The target is thiamine-monophosphate kinase from Acidilobus.

Target sequence: MQGEESILRRLAELAGNADIFNVDAAGPQGLLINIDGYAASMSRLPFMSWSDWGYKSTVASASDIIASGGKPIAIAYSVGATSVDVLEEVAKGVGEASRDVGAKVYKADSNRSAADAWIDVAVVGTTSRPVTRSGAMPGDIVVQVGYLGYGALAYKIMKSEVSLRDVEEDVIRKIVRPRPHVDAAEAISRYAHASSDNSDGWLVTLNNIASSSGVLISLEEVVMDPQLEGLLTAEESITSWEDYNLAVAVPASSLDEFLKLCGSQCFAVGKVREGRGVEFKGKPLEPRGWSWW

Starting binder sequence: SIFERILKKVPSMTGDEIIDAMSYFFLRLQAGKEDEDVVLDDLVEFLIKFLKYHGQDPGLVQEVKNQLRFFSDEIIEKVGKKLKKRLQ

Predicted starting complex, target first:
């Protein structure tokens, strides 16, 4: 981590802006820009269609904008594939995601790939006040935006601990087409001290806020989708990844206003305290995430 | 059949087509509507033909390895045993 972090900081410096190191999204005044890249060999699960892959890749990139307090407004993407059929299915998925996040596709670049499909999705959003991973303060309330567990369930399906045929079709859809939490963006922009989205793991996400803010995050709850009961425990869900749900540190004095603006899947789950790291019900947790790599 | 089309495609198969083919075998196993050994025999037949045409292509071999990571350890072991018998 320390060696990789040093390299990433150096690359940002060489590109002319060290301030972009370790942030979800950044941009000039009033704007936020993000780009994320995905290789199909690593990110298209066997039960995902090519259109699901295009959809998820787009939501994943937009999630960084939303977590930063931005409203997505524009998308540009570049895709490489070995066949036109794959390009077409990916484009359908990107288009569906663009509608759901509320952003318009302004550029669609297509390429032939020599090996397997890849995609890069850039999203532009607007914000009145950008929010980063840093800035959480002792006394803040930790809000979980969106359910946890879909990535953890996907992993159990891959390991044959849960059979795909025992999972409702709409649950599979939630795994392969994560919900974009666009409604939270304004609440985050107005009230949040710190925020980040869950790409590499819930515990990693919380630790990124904790380490960037110099605080301890103390969780009392994990909120799992009720449809996952019997398939996944709440304890298993706490390490879930690629859910693209959000972790938000909110001043206690603003919590009620935040929750009213944030919407139906916004749950107070813990507190920010003095200290370091992440704990659950008083037990320290390792900041581990899952990755297919 | 889908399996027969996959086998016909093997000589010209690309990385995206390997992803689709391996996903097809995974989905057949997960559906639980067939005898597991039938699906594994088909997967082994695919792998043998794949190695015949592409065993010297590190990029395509790596893609098959990438896709095998989605299968359980039990399935990988069974495939390995069947493959060893077929290659003797």
């Amino acid at each position: 981590m320390q060696g990789e972090e040093s390299i990433l900081r150096r690359l940002a410096e060489l590109a002319g802006n060290a301030d972009i190191f370790n942030v979800d999204a950044a941009g000039p005044q009033g704007l936020l820009i993000n780009i994320d890249g995905y290789a199909a060999s690593m990110s298209r699960l066997p039960f995902m269609s090519w259109s699901d892959w295009g959809y998820k890749s787009t939501v994943a990139s937009a999630s960084d904008i939303i977590a930063s307090g931005g409203k997505p407004i524009a998308i540009a993407y570049s895709v490489g594939a070995t066949s036109v059929d794959v390009l077409e299915e990916v484009a359908k998925g990107v288009g569906e995601a663009s509608r759901d996040v509320g952003a318009k596709v302004y550029k669609a670049d297509s390429n032939r790939s020599a090996a397997d499909a890849w995609i890069d999705v850039a999203v532009v959003g607007t914000t009145s006040r950008p929010v980063t991973r840093s800035g959480a303060m002792p006394g803040d309330i930790v809000v979980q935006v969106g359910y946890l567990g879909y990535g953890a369930l996907a992993y159990k399906i891959m390991k044959s601990e849960v059979s795909l045929r025992d999972v409702e079709e709409d649950v599979i859809r939630k795994i392969v087409r994560p919900r974009p939490h666009v409604d939270a963006a304004e609440a985050i922009s107005r009230y949040a001290h710190a925020s980040s989205d869950n790409s590499d793991g819930w515990l990693v996400t919380l630790n990124n806020i904790a380490s960037s803010s110099g605080v301890l995050i103390s969780l009392e709850e994990v909120v799992m989708d009720p449809q996952l009961e019997g398939l996944l425990t709440a304890e298993e869900s706490i390490t879930s990844w690629e859910d693209y749900n959000l972790a938000v540190a909110v001043p206690a004095s603003s919590l009620d206003e935040f929750l009213k603006l944030c919407g139906s899947q916004c749950f107070a789950v813990g507190k920010v305290r003095e200290g370091r790291g992440v704990e659950f019900k008083g037990k320290p947790l390792e900041p581990r995430g899952w990755s297919w790599w | 059949s889908i399996f027969e089309r996959i086998l016909k495609k093997v000589p010209s198969m690309t990385g995206d087509e390997i992803i689709d083919a391996m996903s097809y075998f995974f989905l057949r196993l997960q559906a639980g509507k067939e005898d597991e050994d039938v699906v594994l025999d088909d997967l082994v037949e695919f792998l043998i033909k794949f190695l015949k045409y592409h065993g010297q292509d590190p990029g395509l071999v790596q893609e098959v390895k990438n896709q095998l990571r989605f299968f359980s350890d039990e399935i990988i072991e069974k495939v390995g045993k069947k493959l060893k018998k077929r290659l003797q």

All structures and binding effects here are predicted, not measured, and may be mistaken.

## Mutant 1

Problem: Binder helix 4 changes from N to E at position 66 and F to N at position 70. N66 grazes target S41, while F70 rests against target L45, P46 and M158. What happens?

Solution: The pair is predicted to destabilize the complex greatly, so the starting design stays. No reliable binding pose emerges. Losing the ring's hydrophobic contacts is a plausible cause, though the two mutations cannot be separated.

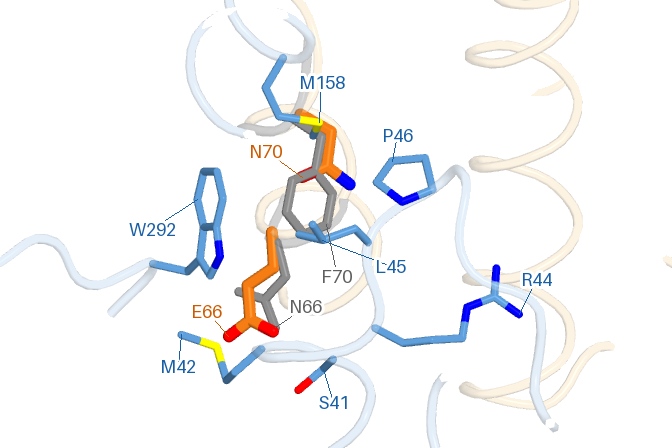
F to N at position 70 and N to E at position 66, overlaid on the earlier pose, with old side chains gray, new ones orange and target residues, including S41, L45, P46 and M158, blue. Dashes in these pictures mark polar contacts in a single prediction; some don't hold up in repeat predictions, and the text doesn't count them.

## Mutant 2

Problem: The binder changes from V to A at position 44 in helix 3 and I to Q at position 76 in helix 5. Neither original residue consistently touches the target. How does the mutant compare?

Solution: It is a much better predicted binder and, with both mutations, becomes the best design so far. A44 makes no lasting contact, and Q76 only brushes target K159. Elsewhere, binder D16 gains contacts with target A81, T82 and S83, while a few other contacts disappear. The helices may settle differently, but neither mutation's own contacts explain the gain.

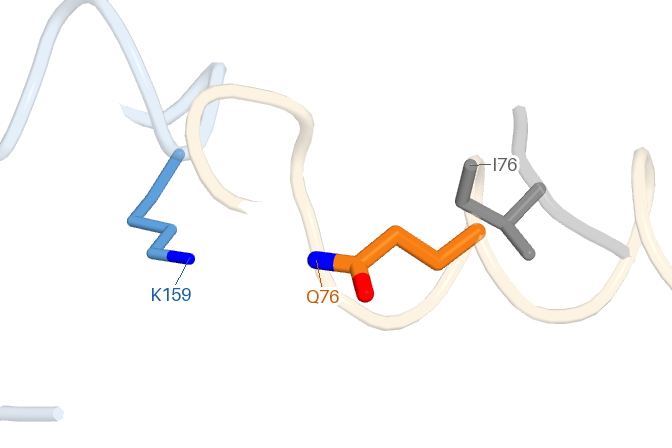
I to Q at position 76, with target K159.

## Mutant 3

Problem: Binder Q30, in helix 2, hydrogen-bonds to the backbone of target I157 and L164 and lies against L164. Its own backbone bonds to target S163. What does Q to F at position 30 do?

Solution: It is predicted to diminish binding sharply, and Q30 stays. The binder cannot be placed with confidence, probably because a bulky ring cannot replace the amide's hydrogen bonds.

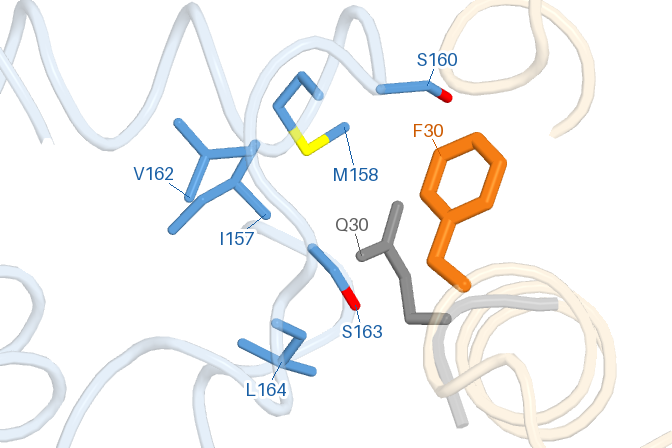
Q to F at position 30, with target I157, S163 and L164.

## Mutant 4

Problem: The mutations are T to S at position 14, in a binder loop, and E to F at position 63, in helix 4. T14 touches and hydrogen-bonds to target T82. E63 touches target S41 and D116, bonding to the latter's backbone despite their like charges. What follows?

Solution: This is a much poorer predicted binder, and both mutations are dropped. S14 keeps the T82 contacts and F63 meets target S41, A115 and D116, but binder A31, L60 and F71 lose contacts. The ring may shift the binder, although this pair alone cannot show that.

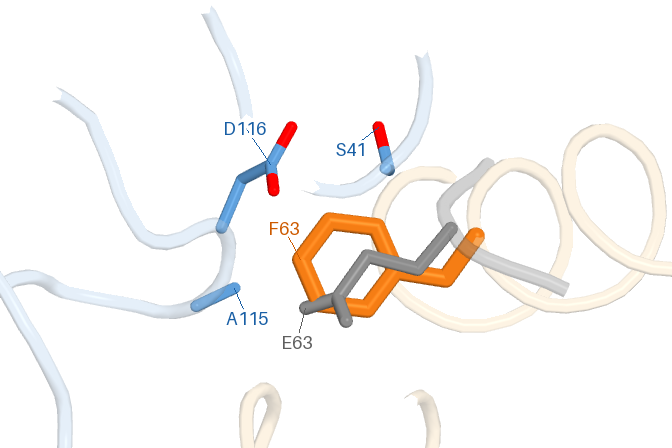
E to F at position 63, with target S41, A115 and D116.

## Mutant 5

Problem: In binder helix 2, F26 nestles against target P46, I157 and M158. How does F to L at position 26 fare?

Solution: The mutation is predicted to destabilize the complex severely and is discarded. The model finds no dependable pose. Leucine is also hydrophobic, so the size and flat face of the ring probably matter.

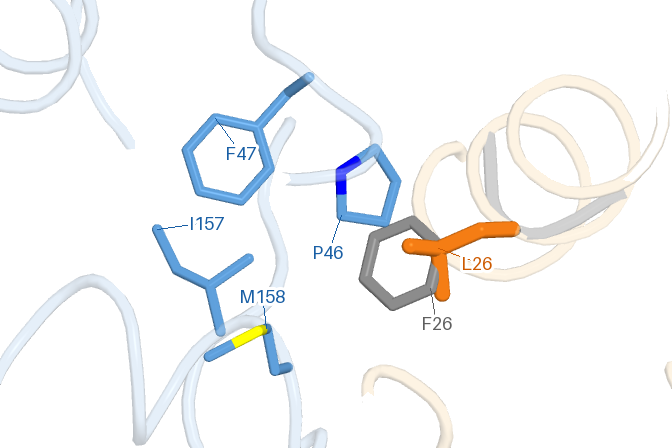
F to L at position 26, overlaid on the earlier pose, with target P46, F47, I157 and M158.

## Mutant 6

Problem: The binder changes from F to W at position 70 and F to E at position 71. F70 now contacts target M42, R44, L45, P46 and M158. F71, in the following loop, hydrogen-bonds through its backbone to target K159. What is the effect?

Solution: Together they are predicted to diminish binding greatly, so both phenylalanines remain. The pose is uncertain. Tryptophan may overfill a snug site, or the new charge may disturb the loop.

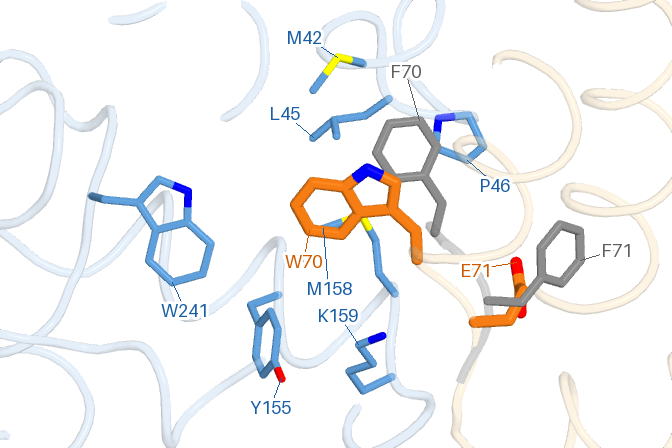
F to W at position 70 and F to E at position 71, overlaid on the earlier pose, with target M42, L45, P46, M158 and K159.

## Mutant 7

Problem: Binder N66 now hydrogen-bonds to target S41 and touches both S41 and M42. What comes of N to L at position 66?

Solution: The result is a far poorer predicted binder, and N66 is kept. Leucine still touches S41 but loses the hydrogen bond and the M42 contact, while binder I19 and E63 stop packing against S41. The amide seems to help align this region.

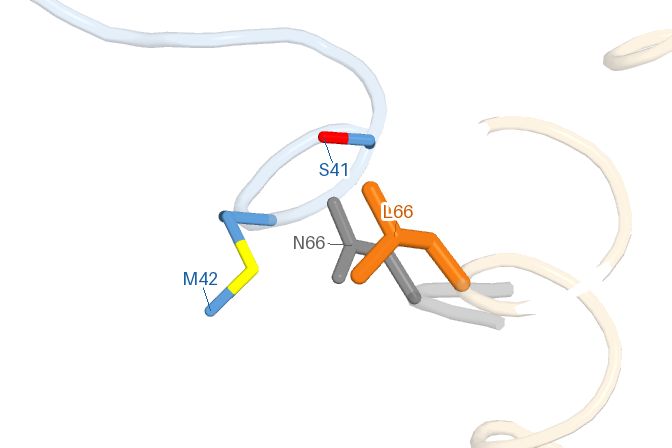
N to L at position 66, with target S41 and M42.

## Mutant 8

Problem: Binder T14 sits against target T82 and hydrogen-bonds to it. What does T to S at position 14 do alone?

Solution: Predicted binding is essentially unchanged, and T14 stays. Serine preserves both contacts, suggesting that the methyl group is dispensable. This points to F63 as the likely liability in mutant 4.

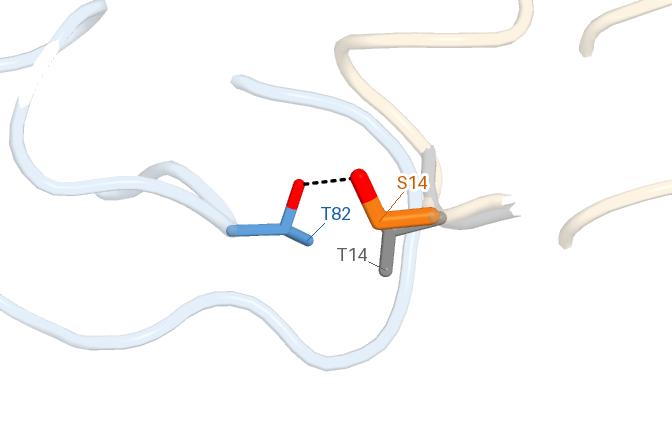
T to S at position 14, with target T82.

## Mutant 9

Problem: Q67, in binder helix 4, hydrogen-bonds to the backbone of target S41. How does Q to N at position 67 compare?

Solution: It is predicted to diminish binding and is not kept. The bond survives, so the contacts do not explain the loss. Perhaps the shorter side chain reaches less comfortably.

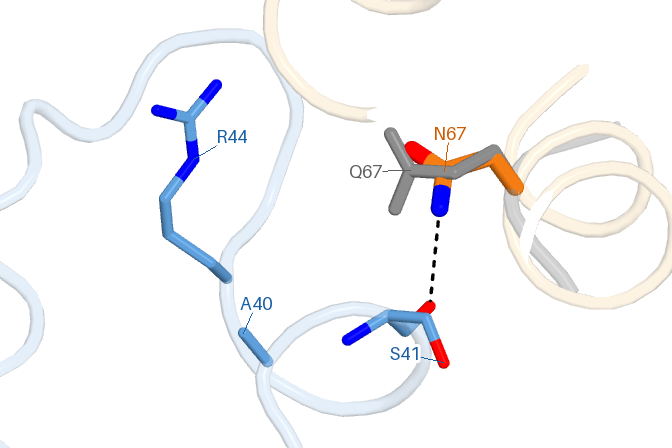
Q to N at position 67, with target A40, S41 and R44.

## Mutant 10

Problem: Binder helix 2 changes from F to R at position 26 and L to K at position 27. F26 contacts target P46, I157 and M158, and L27 leans on target F47. What results?

Solution: The mutations are predicted to destabilize the complex strongly, and neither is retained. No convincing pose appears. Charged side chains would likely give up water here without finding partners on this nonpolar patch.

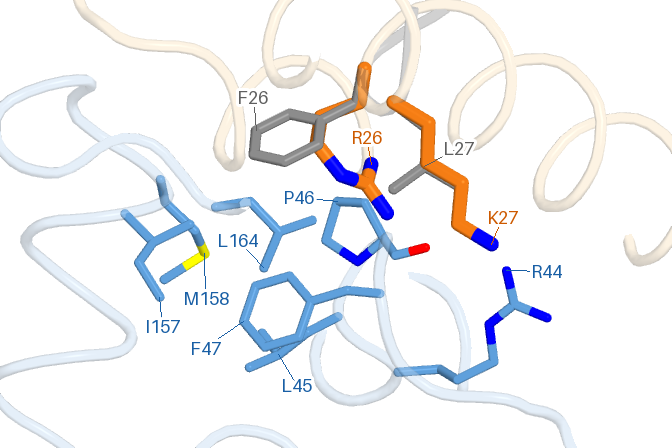
F to R at position 26 and L to K at position 27, overlaid on the earlier pose, with target P46, F47, I157 and M158.

## Mutant 11

Problem: I19, in binder helix 2, lies against target A40, S41, R44 and W50. What about I to R at position 19?

Solution: This mutant is a much poorer predicted binder and is set aside. Its placement is unreliable. Arginine is probably too long for the site and brings positive charge near target R44.

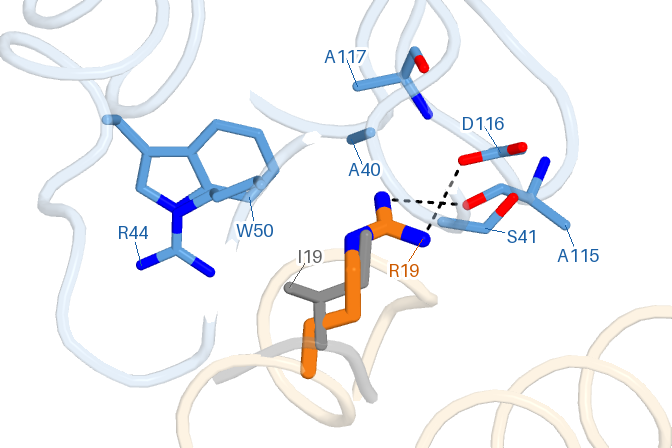
I to R at position 19, with target A40, S41, R44 and W50.

## Mutant 12

Problem: Binder E63 touches target S41 and the similarly charged D116, and bonds to the D116 backbone. What does E to V at position 63 do?

Solution: It is predicted to stabilize the complex, giving a new best design so far. Valine keeps touching both residues, and relief from charge repulsion plausibly outweighs the lost hydrogen bond. Phenylalanine also removes the charge in mutant 4, so compact size appears to matter too.

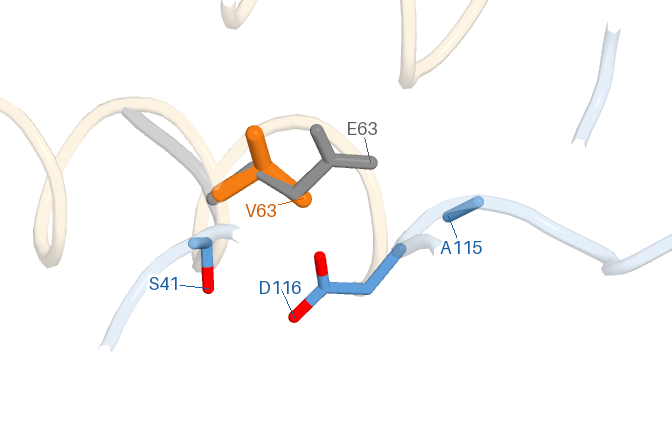
E to V at position 63, with target S41, A115 and D116.

## Mutant 13

Problem: The binder changes from L to F at position 27 and L to N at position 60. L27 touches target F47, and L60, in helix 4, touches target A115. How does binding respond?

Solution: The pair is predicted to diminish binding steeply, so both leucines stay. There is no trustworthy pose. Crowding at F47, loss of nonpolar contact at A115, or both could be responsible.

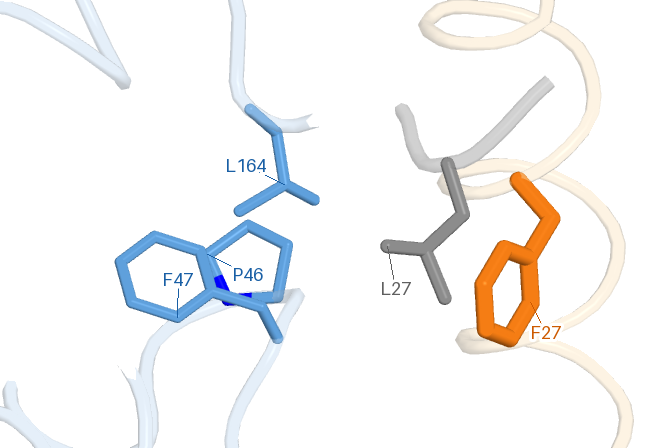
L to F at position 27, overlaid on the earlier pose, with target P46, F47 and L164.

## Mutant 14

Problem: The mutations are S to Y at position 23 and F to W at position 71. Binder S23, in helix 2, hydrogen-bonds to target R44 and touches P46, while the F71 backbone bonds to target K159. What happens?

Solution: A far poorer predicted binder results, and neither mutation is kept. Y23 lies along target R44, L45 and P46 and bonds to the R44 backbone, and W71 retains its bond. However, binder D16 loses some contacts and I19 leaves target W50. The added bulk may displace helix 2, though neither mutation is tested alone.

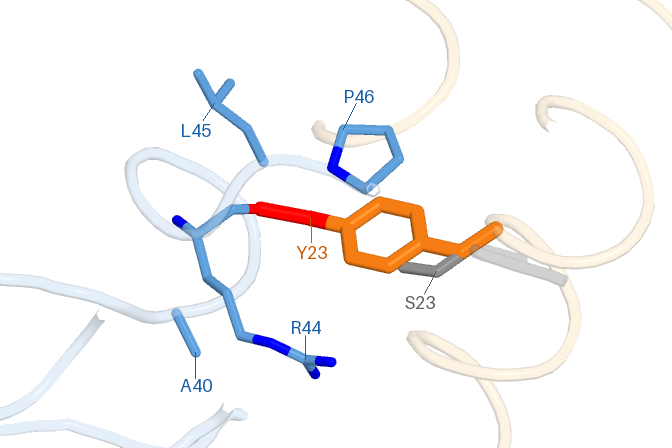
S to Y at position 23, with target A40, R44, L45 and P46.

## Mutant 15

Problem: R69, in binder helix 4, hydrogen-bonds through its backbone to target K159. What follows from R to T at position 69?

Solution: The complex is predicted to be about as stable as before, and R69 remains. Threonine makes the same backbone bond, so the side chain likely matters little.

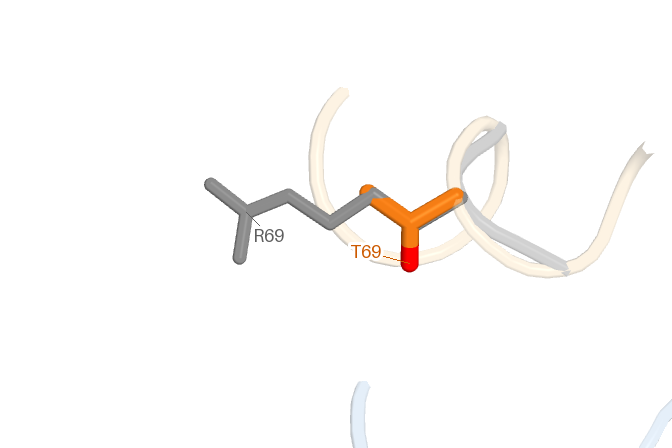
R to T at position 69, with no target residue near enough to draw.

## Mutant 16

Problem: The binder changes from Q to E at position 30 and R to Q at position 69. Q30 bonds to the backbone of target I157 and L164, and the R69 backbone bonds to target K159. How does this pair fare?

Solution: It is a comparable predicted binder and is not adopted. E30 keeps its contacts with L164, loses the I157 bond and gains a bond from its own backbone to target R165. Binder positions 69 and 71 release target K159, which forms a salt bridge with binder D73. These exchanges may cancel out.

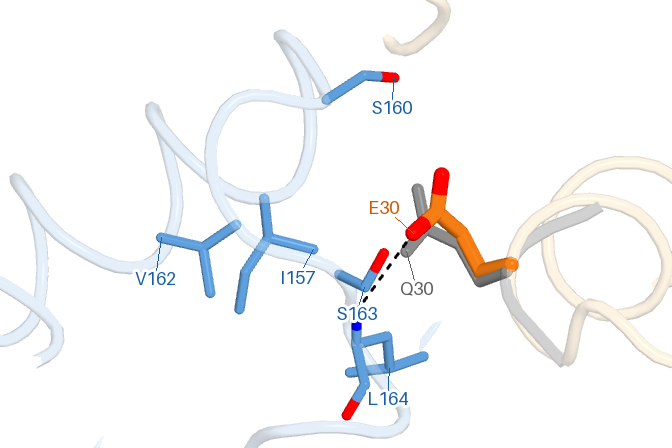
Q to E at position 30, with target I157, S163 and L164.

## What the target wants

The best design overall carries V to A at position 44, E to V at position 63 and I to Q at position 76. It is a much better predicted binder than the start, with a confidently modelled interface.

Final binder sequence: SIFERILKKVPSMTGDEIIDAMSYFFLRLQAGKEDEDVVLDDLAEFLIKFLKYHGQDPGLVQVVKNQLRFFSDEIQEKVGKKLKKRLQ

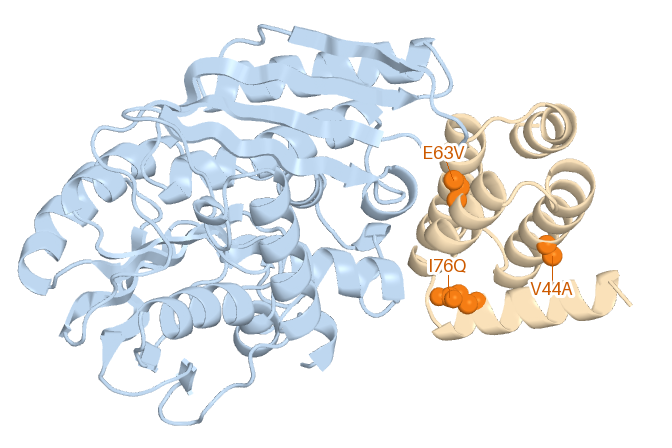
The final complex, with the target pale blue, the binder pale orange and side chains that differ from the start as orange spheres.

The predictions favor a closely fitted hydrophobic core on binder helices 2 and 4: I19 against target A40 and W50, and F26 and F70 around target P46 and M158. Leucines at 27 and 60 and a small serine at 23 complete the fit, though these three and F70 are changed only in pairs.

Around that core, they favor binder N66 and Q67 bonding to target S41, a hydroxyl at 14 for target T82, and glutamine or perhaps glutamate at 30 for the target L164 backbone. Binder D16 and D20, never varied, bond to target T82 and S83, and to target R44 and W50, respectively. Position 63 does best with a compact, uncharged side chain beside target D116. Binder A44 and Q76 are favored as a pair for unclear reasons, and position 69 tolerates change.

The predictions disfavor charge in the hydrophobic core, smaller side chains at 26 or 67, nonpolar replacements at 30 or 66, and probably extra bulk at 23, 27, 63 or 70.